Student: How does an antibody grip a surface where an exposed strand edge and greasy side chains lie among charges? The target is the citrate lyase acyl carrier protein of an Acholeplasmataceae bacterium: MKIGIAGSLESSDCLVRAEASDKLEIQIESTVFEFFGNQIRKVILSTLEELGIKAIKIHVNDKGALDYTIRSRLLAAARRMEAS

The starting Fv, numbered sequentially along each chain, is: VH: QVQLQESGPGLVKPSETLSLTCTVSGGSIGRYGQELGWIRQPPGKGLEWIGSILFGEVTSYNPSLKSRVTISVDTSKNQFSLKMNSMTAADTAVYYCARSDIKETGNTLSLYPFTFEYWGQGTLVTVSS VL: QSALTQPPSVSGAPGQRVAISCTGSSANIGAGDSVHWYQQLPRTAPKLLIYGNSERPSGVPDRFSGSQSGTSASLVITGLQPEDEADYFCQSFDSIVGGGVFGTGTKVTVL

A model of the two together, with the target as the first chain:
């Protein structure tokens, strides 16, 4: 099973777990989900589009990360998943 | 409710290019959260996936057709299209457009790629001289 | 050349159980890719019947069930009804095609 993890649970960061899958499945936990949930979804989907990833299981635990941080952690998690 | 309708010529000459358009009503074509595809079925035969667009831009094509196929989206017209070059009699089929949306359940988004909930009624394309 | 193999036809009397097999390879079902099923009534578009091996979309009766094991999958129809007479296609992602491949199709006849 290929798994990649990146980031942390520190303030303004997010922890991203990526796992190989036959479907697209994205779970999001965020301290600011009620207000920024749609923005977080868009960042994740746009990042997957840029990477050409059609199927992946992702869990994001967000502690108020900026869009750039979410993108960077997802990229790193995906790369680590492929290397494992 | 989402509805899809194919439009285009029913007759195409050998070696010419097929152009089909799928018009979506009852829901917009967005940049994210959906899969759009084309599937064909020769008369009396099975289904063949032609190609798909994920998230508005990520394209995948059946390798057996890839050299002659282009799929595109026009969000301003709520349409997506199939262009297939160099048509032959073997390309005679009913052509379907199809769509699936990302499902949101609580904090989870999910989608099976290449799996379609919504289908047009299909349009027969005959390749004959 | 990837296709999922299905029997050309199966039949049963009303109320009976029929099963449709779908045989794949290590490039698709055998790699753990989920199996989806479509029902195609005469002269109509396919309709998604089962997805993710065993999940039913809203409106699909529970007499339709799906399962997967190894490189194969099965669609079971219990309590067969006249309106179930249709063609049935399985589908899975295939790594060689880089997309979805459909099965050869099974015609269900209600006697």
């Amino acid at each position: 099973m290929k798994i990649g993890i990146a980031g942390s649970l520190e303030s303004s960061d997010c922890l991203v777990r990526a796992e190989a899958s036959d479907k697209l499945e994205i779970q999001i936990e965020s301290t600011v989900f009620e207000f920024f949930g749609n923005q977080i979804r868009k960042v994740i989907l746009s990042t997957l589009e840029e990477l050409g990833i059609k199927a992946i299981k992702i869990h994001v635990n967000d502690k108020g990360a900026l869009d750039y941080t979410i993108r960077s952690r997802l990229l790193a998690a995906a790369r680590r998943m492929e290397a494992s | 409710q989402v509805q899809l309708q194919e439009s285009g010529p029913g007759l195409v000459k050998p070696s010419e290019t097929l152009s089909l358009t799928c018009t979506v009503s009852g829901g917009s074509i967005g940049r994210y959260g959906q899969e759009l595809g084309w599937i064909r079925q020769p008369p009396g035969k099975g289904l063949e996936w032609i190609g798909s667009i994920l998230f508005g831009e990520v394209t995948s094509y059946n390798p057996s057709l890839k050299s002659r196929v282009t799929i595109s989206v026009d969000t301003s017209k709520n349409q997506f299209s199939l262009k297939m070059n160099s048509m032959t009699a073997a390309d005679t089929a009913v052509y379907y457009c199809a769509r699936s949306d990302i499902k949101e359940t609580g904090n989870t988004l999910s989608l099976y790629p290449f799996t379609f909930e919504y289908w047009g009624q299909g349009t027969l394309v005959t390749v004959s001289s | 050349q990837s296709a999922l193999t299905q029997p050309p036809s199966v039949s049963g009397a009303p109320g009976q159980r029929v099963a449709i097999s779908c045989t794949g390879s290590s490039a698709n079902i055998g790699a753990g890719d989920s199996v989806h099923w479509y029902q195609q009534l005469p002269r109509t578009a396919p309709k998604l019947l089962i997805y993710g091996n065993s999940e039913r979309p809203s409106g699909v009766p529970d007499r339709f069930s799906g399962s997967q094991s190894g490189t194969s999958a099965s669609l079971v129809i219990t309590g067969l009804q006249p309106e179930d007479e249709a063609d049935y296609f399985c589908q899975s992602f295939d790594s060689i095609v880089g997309g979805g491949v459909f099965g050869t199709g099974t015609k269900v006849t209600v006697l």

Tutor: It has to satisfy backbone hydrogen bonds, cover hydrocarbon and accommodate charge together. Every structure and binding change here is computed, not measured.

Student: Heavy L109, in CDR-H3, pairs backbones with target I26 and packs against I26 and R41. Would L109->F tighten or loosen the grip?

Tutor: Tighten it, the predictions say, so this becomes the working design. The backbone bond stays, and the ring meets target I28 and R41, perhaps filling the space between strand and helix better. Heavy E104 loses its salt bridge to R41.

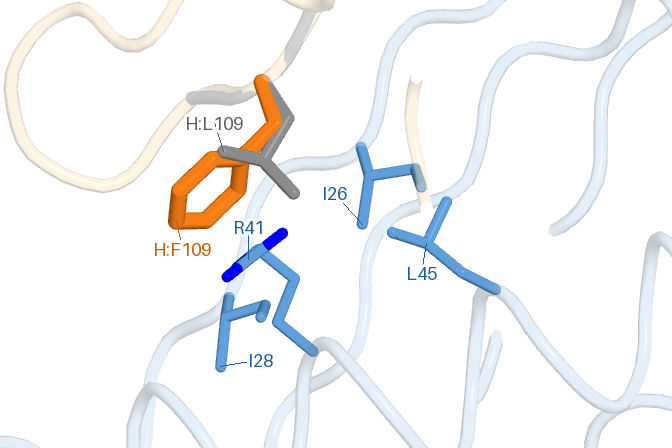
Heavy L109->F, with old side chain gray, new orange, and target I26, I28, R41 and L45 blue. Each close-up shows one of several predicted models, with close polar atoms joined by dashes; some don't hold up in repeat predictions, and the text doesn't count them.

Student: Heavy P113 rests against target K23, K54 and A55, while light D33 grazes target D22. Is a variant with heavy P113->S and light D33->T stronger?

Tutor: No, it is predicted to be weaker, with no reliable pose. Losing proline's rigidity might matter, but the mutations' effects cannot be separated.

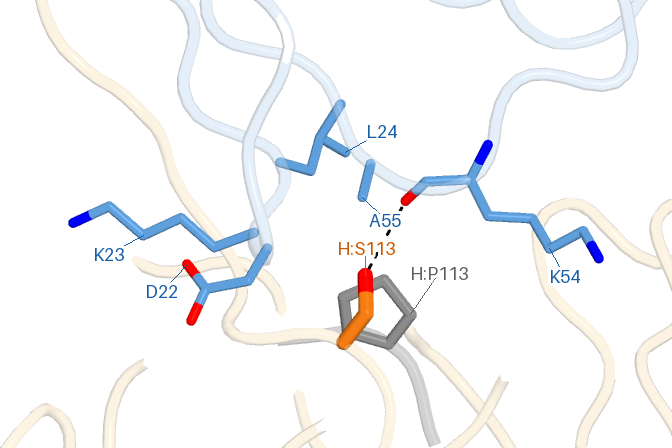
Heavy P113->S near target K23, K54 and A55.

Student: Heavy N107 hydrogen-bonds to target I28's backbone through both main chain and side chain, and touches I28 and F33. Does N107->V improve, impair or maintain binding?

Tutor: It likely impairs it severely, and the model finds no convincing complex. Valine lacks the amide, which may help secure the strand pairing.

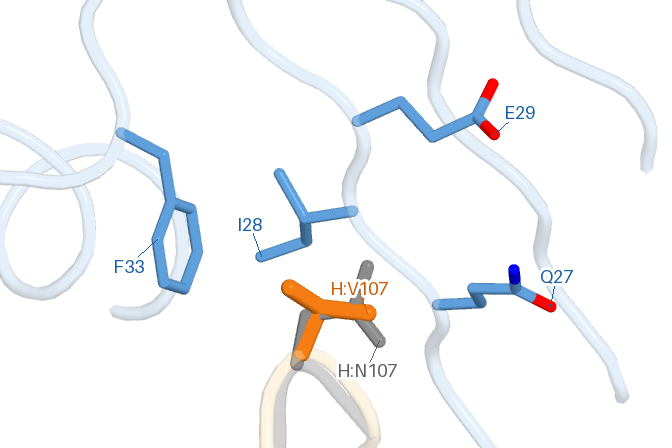
Heavy N107->V near target I28 and F33.

Student: Heavy L111 packs against target L24 and pairs with its backbone. True or false: L111->G strengthens binding.

Tutor: False; predicted binding gets weaker. The backbone bond survives, but the side-chain packing goes. Glycine probably leaves a gap and loosens the loop.

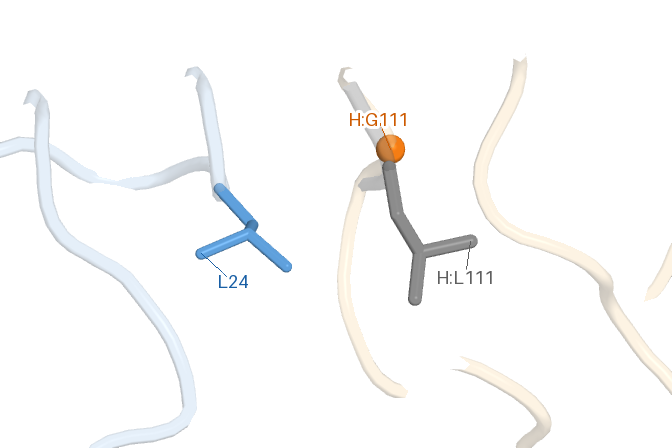
Heavy L111->G beside target L24.

Student: Heavy F109 lies against target I28 and R41. After F109->Y, is binding more or less avid?

Tutor: Far less avid, the model suggests, and the pose becomes uncertain. The added hydroxyl may be crowded, or buried without a partner.

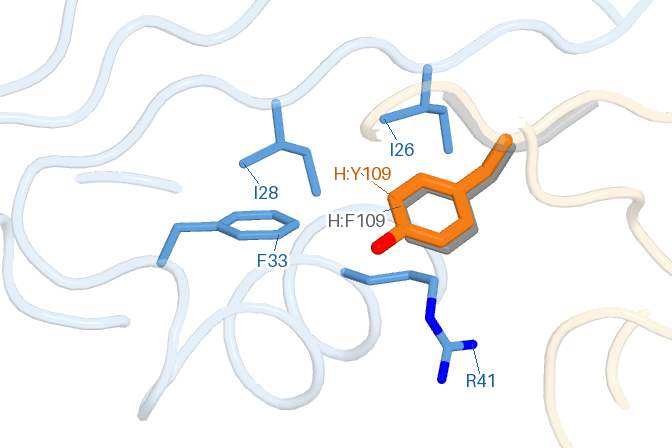
Heavy F109->Y near target I26, I28, F33 and R41.

Student: Heavy F55, in CDR-H2, covers target L24, L45 and E49. Would F55->I tighten or loosen the grip?

Tutor: Loosen it greatly, by prediction, leaving no dependable pose. Isoleucine is greasy too, but probably cannot span strand and helix as the flat ring does.

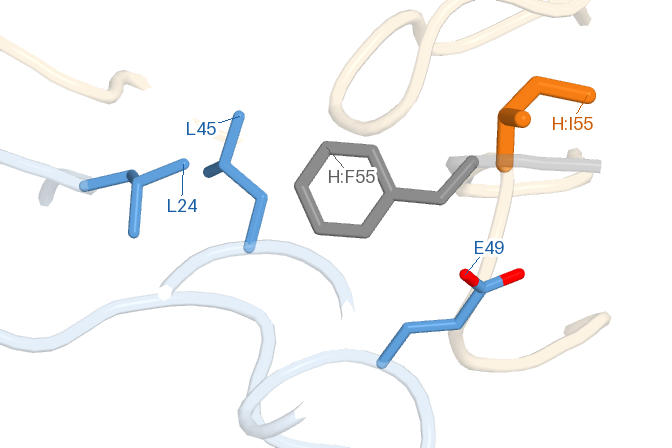
Heavy F55->I laid onto the earlier pose, near target L24, L45 and E49.

Student: Heavy Y112 leans on target K23. Is the Y112->N variant a stronger binder?

Tutor: No, it is expected to be much weaker, and its placement is unclear. A ring can lie along lysine's hydrocarbon stem, which a short amide presumably covers poorly.

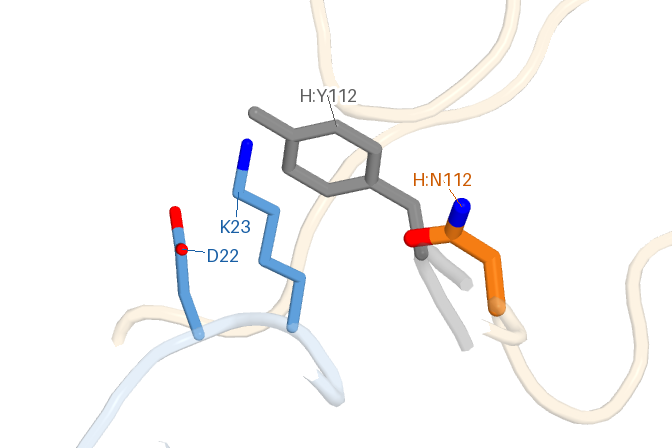
Heavy Y112->N near target D22 and K23.

Student: Light S34, in CDR-L1, hydrogen-bonds to target D22 through backbone and side chain. What is your estimate for S34->P?

Tutor: It likely impairs binding badly, and no trustworthy pose emerges. Proline has neither a hydroxyl nor a backbone NH to offer the aspartate.

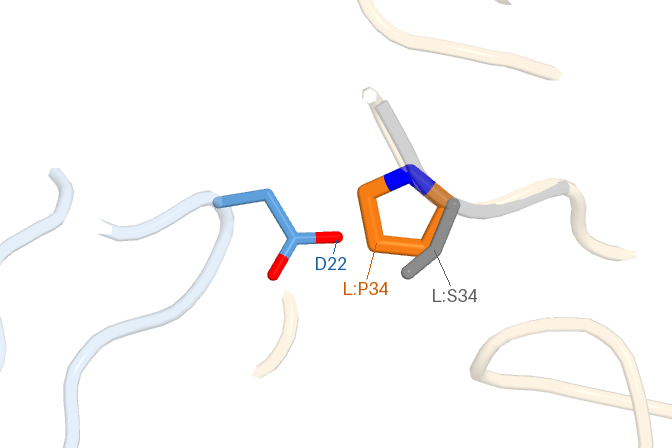
Light S34->P laid onto the earlier pose, beside target D22.

Student: Heavy S60 hydrogen-bonds to target K54. True or false: S60->T strengthens binding.

Tutor: False; computed binding falls sharply, without a settled pose. Threonine keeps a hydroxyl, so its methyl may crowd the site, though the contacts cannot show that.

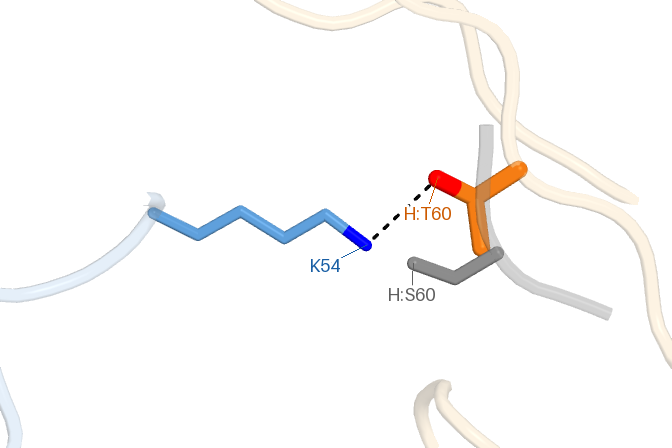
Heavy S60->T beside target K54.

Student: Back at heavy L111, which lies against target L24, does L111->F bind more or less avidly?

Tutor: Much less avidly, the model suggests, and it cannot place the antibody reliably. Since glycine also loses, this spot seems to need filling but to lack room for a ring.

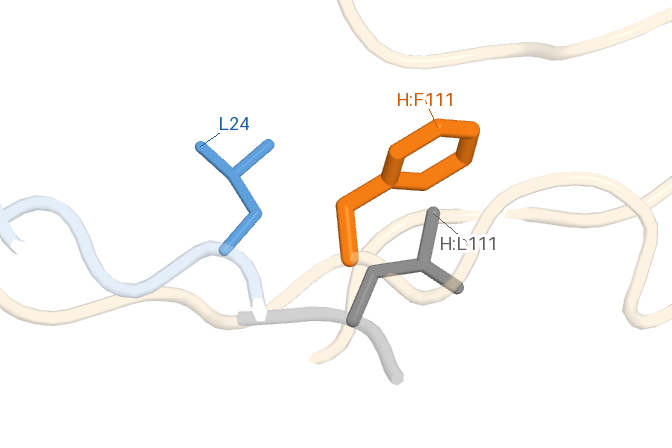
Heavy L111->F beside target L24.

Student: Would light S34->A, at the serine bonded to target D22, tighten or loosen the grip?

Tutor: Loosen it greatly, in the prediction, again with no credible pose. Alanine keeps the backbone NH, so the hydroxyl missing from both alanine and proline may be what matters.

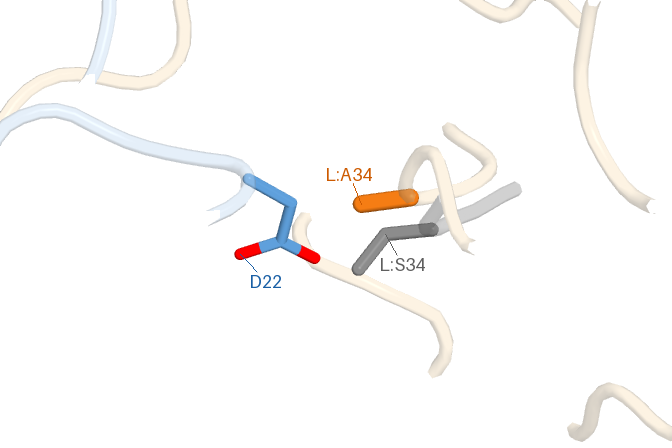
Light S34->A beside target D22.

Student: Light D33 only brushes target D22. Is D33->Y alone stronger than the working design?

Tutor: Yes, predicted stronger, and it is carried forward. Tyrosine packs against D22, plausibly adding contact while removing repulsion between neighboring acids.

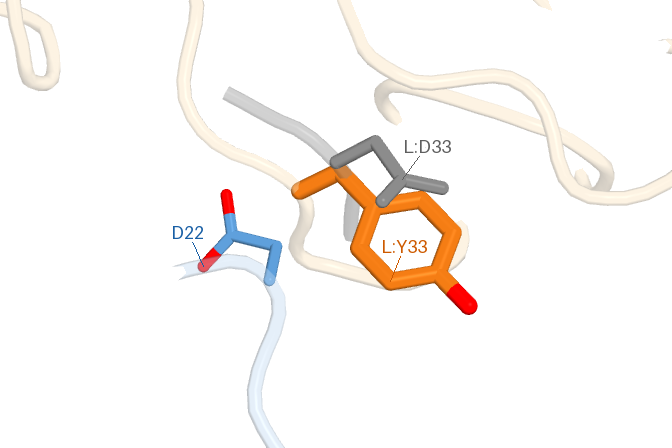
Light D33->Y beside target D22.

Student: Heavy R31, in CDR-H1, forms a salt bridge with target E49, and heavy T59 skims target K54. How do you estimate R31->H with T59->Q?

Tutor: They likely impair binding severely. Neither new residue holds a steady contact, and target K54 loses its bonds to heavy E35 and S52. Losing arginine's charge is a plausible cause, but neither mutation is isolated.

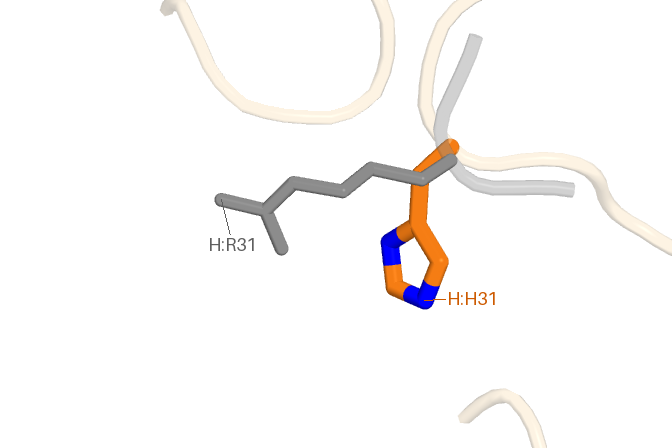
Heavy R31->H, with the old binder laid onto the new pose and no target residue close enough to draw.

Student: Heavy Y32 packs along target helix residues L45, S46 and E49, and hydrogen-bonds to E49. True or false: Y32->E strengthens binding.

Tutor: False; predicted binding is far weaker. Glutamate forms a salt bridge with target R41 and touches K42 and L45, but abandons S46 and E49, while heavy E35 and S52 release target K54. The new charge pair apparently cannot replace the ring's fit.

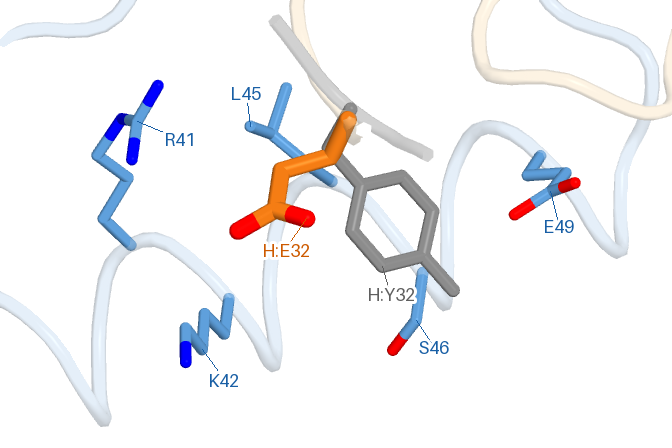
Heavy Y32->E near target R41, K42, L45, S46 and E49.

Student: Heavy N107 still has its amide bonded to target I28's backbone. After N107->I, is binding more or less avid?

Tutor: Less avid, by prediction. Isoleucine keeps the backbone pairing and packs against target Q27, I28 and F33, but the side-chain bond disappears, as do several contacts with target K54. As with valine, hydrocarbon seems a poor substitute for the amide.

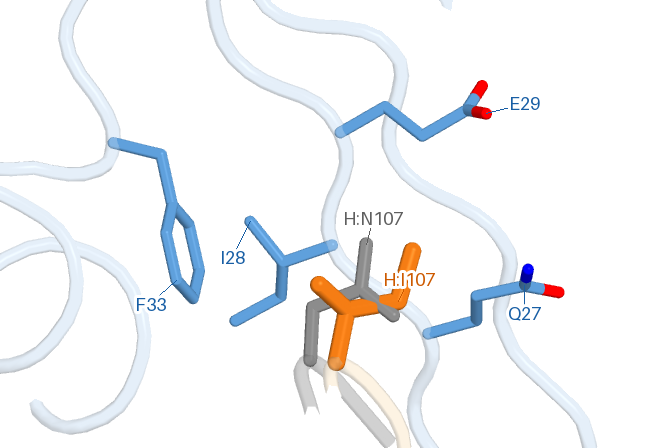
Heavy N107->I near target Q27, I28 and F33.

Student: Heavy F109 touches target I28 and R41, while light F93, in CDR-L3, has no steady contact. Would heavy F109->M with light F93->L tighten or loosen the grip?

Tutor: Tighten it, the model predicts, and both join the working design. Methionine keeps the backbone bond and packs against target I26, R41 and L45. Light L93 meets target D22, and heavy F55 reaches target L48. Methionine's flexibility may suit the groove, but either mutation could be responsible.

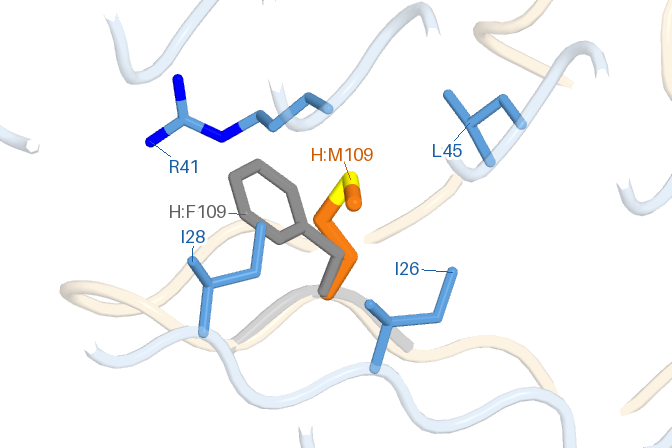
Heavy F109->M near target I26, I28, R41 and L45.

Student: Heavy Y32 still lies along target L45, S46 and E49. Is Y32->T stronger than the working design?

Tutor: No, it is computed to be far weaker. Threonine reaches only L45, and the salt bridges from heavy R31 to target E49 and heavy E35 to target K54 vanish. Together with glutamate, this suggests the ring steadies the surrounding interface.

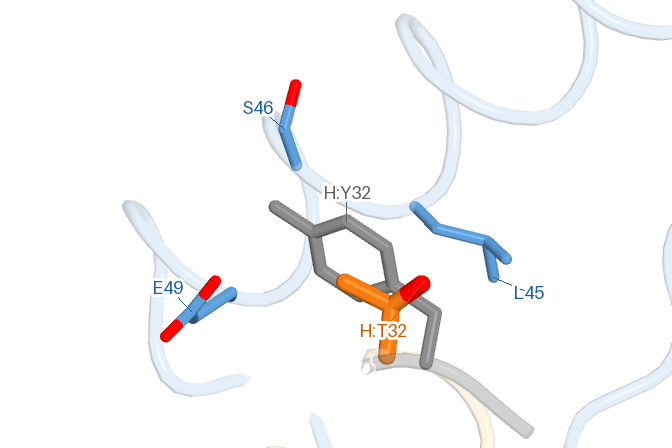
Heavy Y32->T near target L45, S46 and E49.

Student: Which design is best overall?

Tutor: The one carrying heavy L109->M, light D33->Y and light F93->L. It has a confidently modelled interface and is predicted to bind far better than the start: VH: QVQLQESGPGLVKPSETLSLTCTVSGGSIGRYGQELGWIRQPPGKGLEWIGSILFGEVTSYNPSLKSRVTISVDTSKNQFSLKMNSMTAADTAVYYCARSDIKETGNTMSLYPFTFEYWGQGTLVTVSS VL: QSALTQPPSVSGAPGQRVAISCTGSSANIGAGYSVHWYQQLPRTAPKLLIYGNSERPSGVPDRFSGSQSGTSASLVITGLQPEDEADYFCQSLDSIVGGGVFGTGTKVTVL

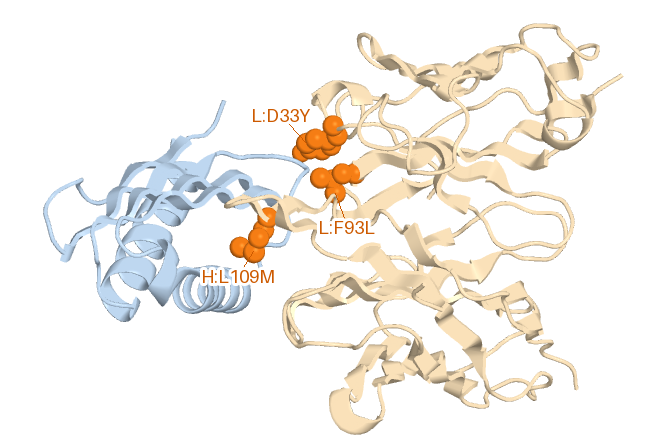
The final complex, target pale blue and binder pale orange, with side chains that differ from the start as orange spheres.

Student: So what does this target want from a binder?

Tutor: The predictions favor a CDR-H3 whose backbone pairs with target L24, I26 and I28, with leucine at heavy 111, a nonpolar side chain such as phenylalanine or methionine at heavy 109, and asparagine's amide at heavy 107. They favor rings at heavy 32 and 55 against the helix, and at heavy 112 against target K23.

Around the charges, the modelled interface pairs heavy R31 with target E49, heavy E104 with target R41, and heavy E35, S52 and S60 with target K54. Beside target D22, it prefers serine at light 34 and tyrosine over an acid at light 33.

The predictions argue against replacing those rings with smaller residues, stripping the polar groups from heavy 107 or light 34, and putting glycine or phenylalanine at heavy 111. Even an extra hydroxyl on the ring at heavy 109, or a methyl at heavy 60, is expected to cost dearly.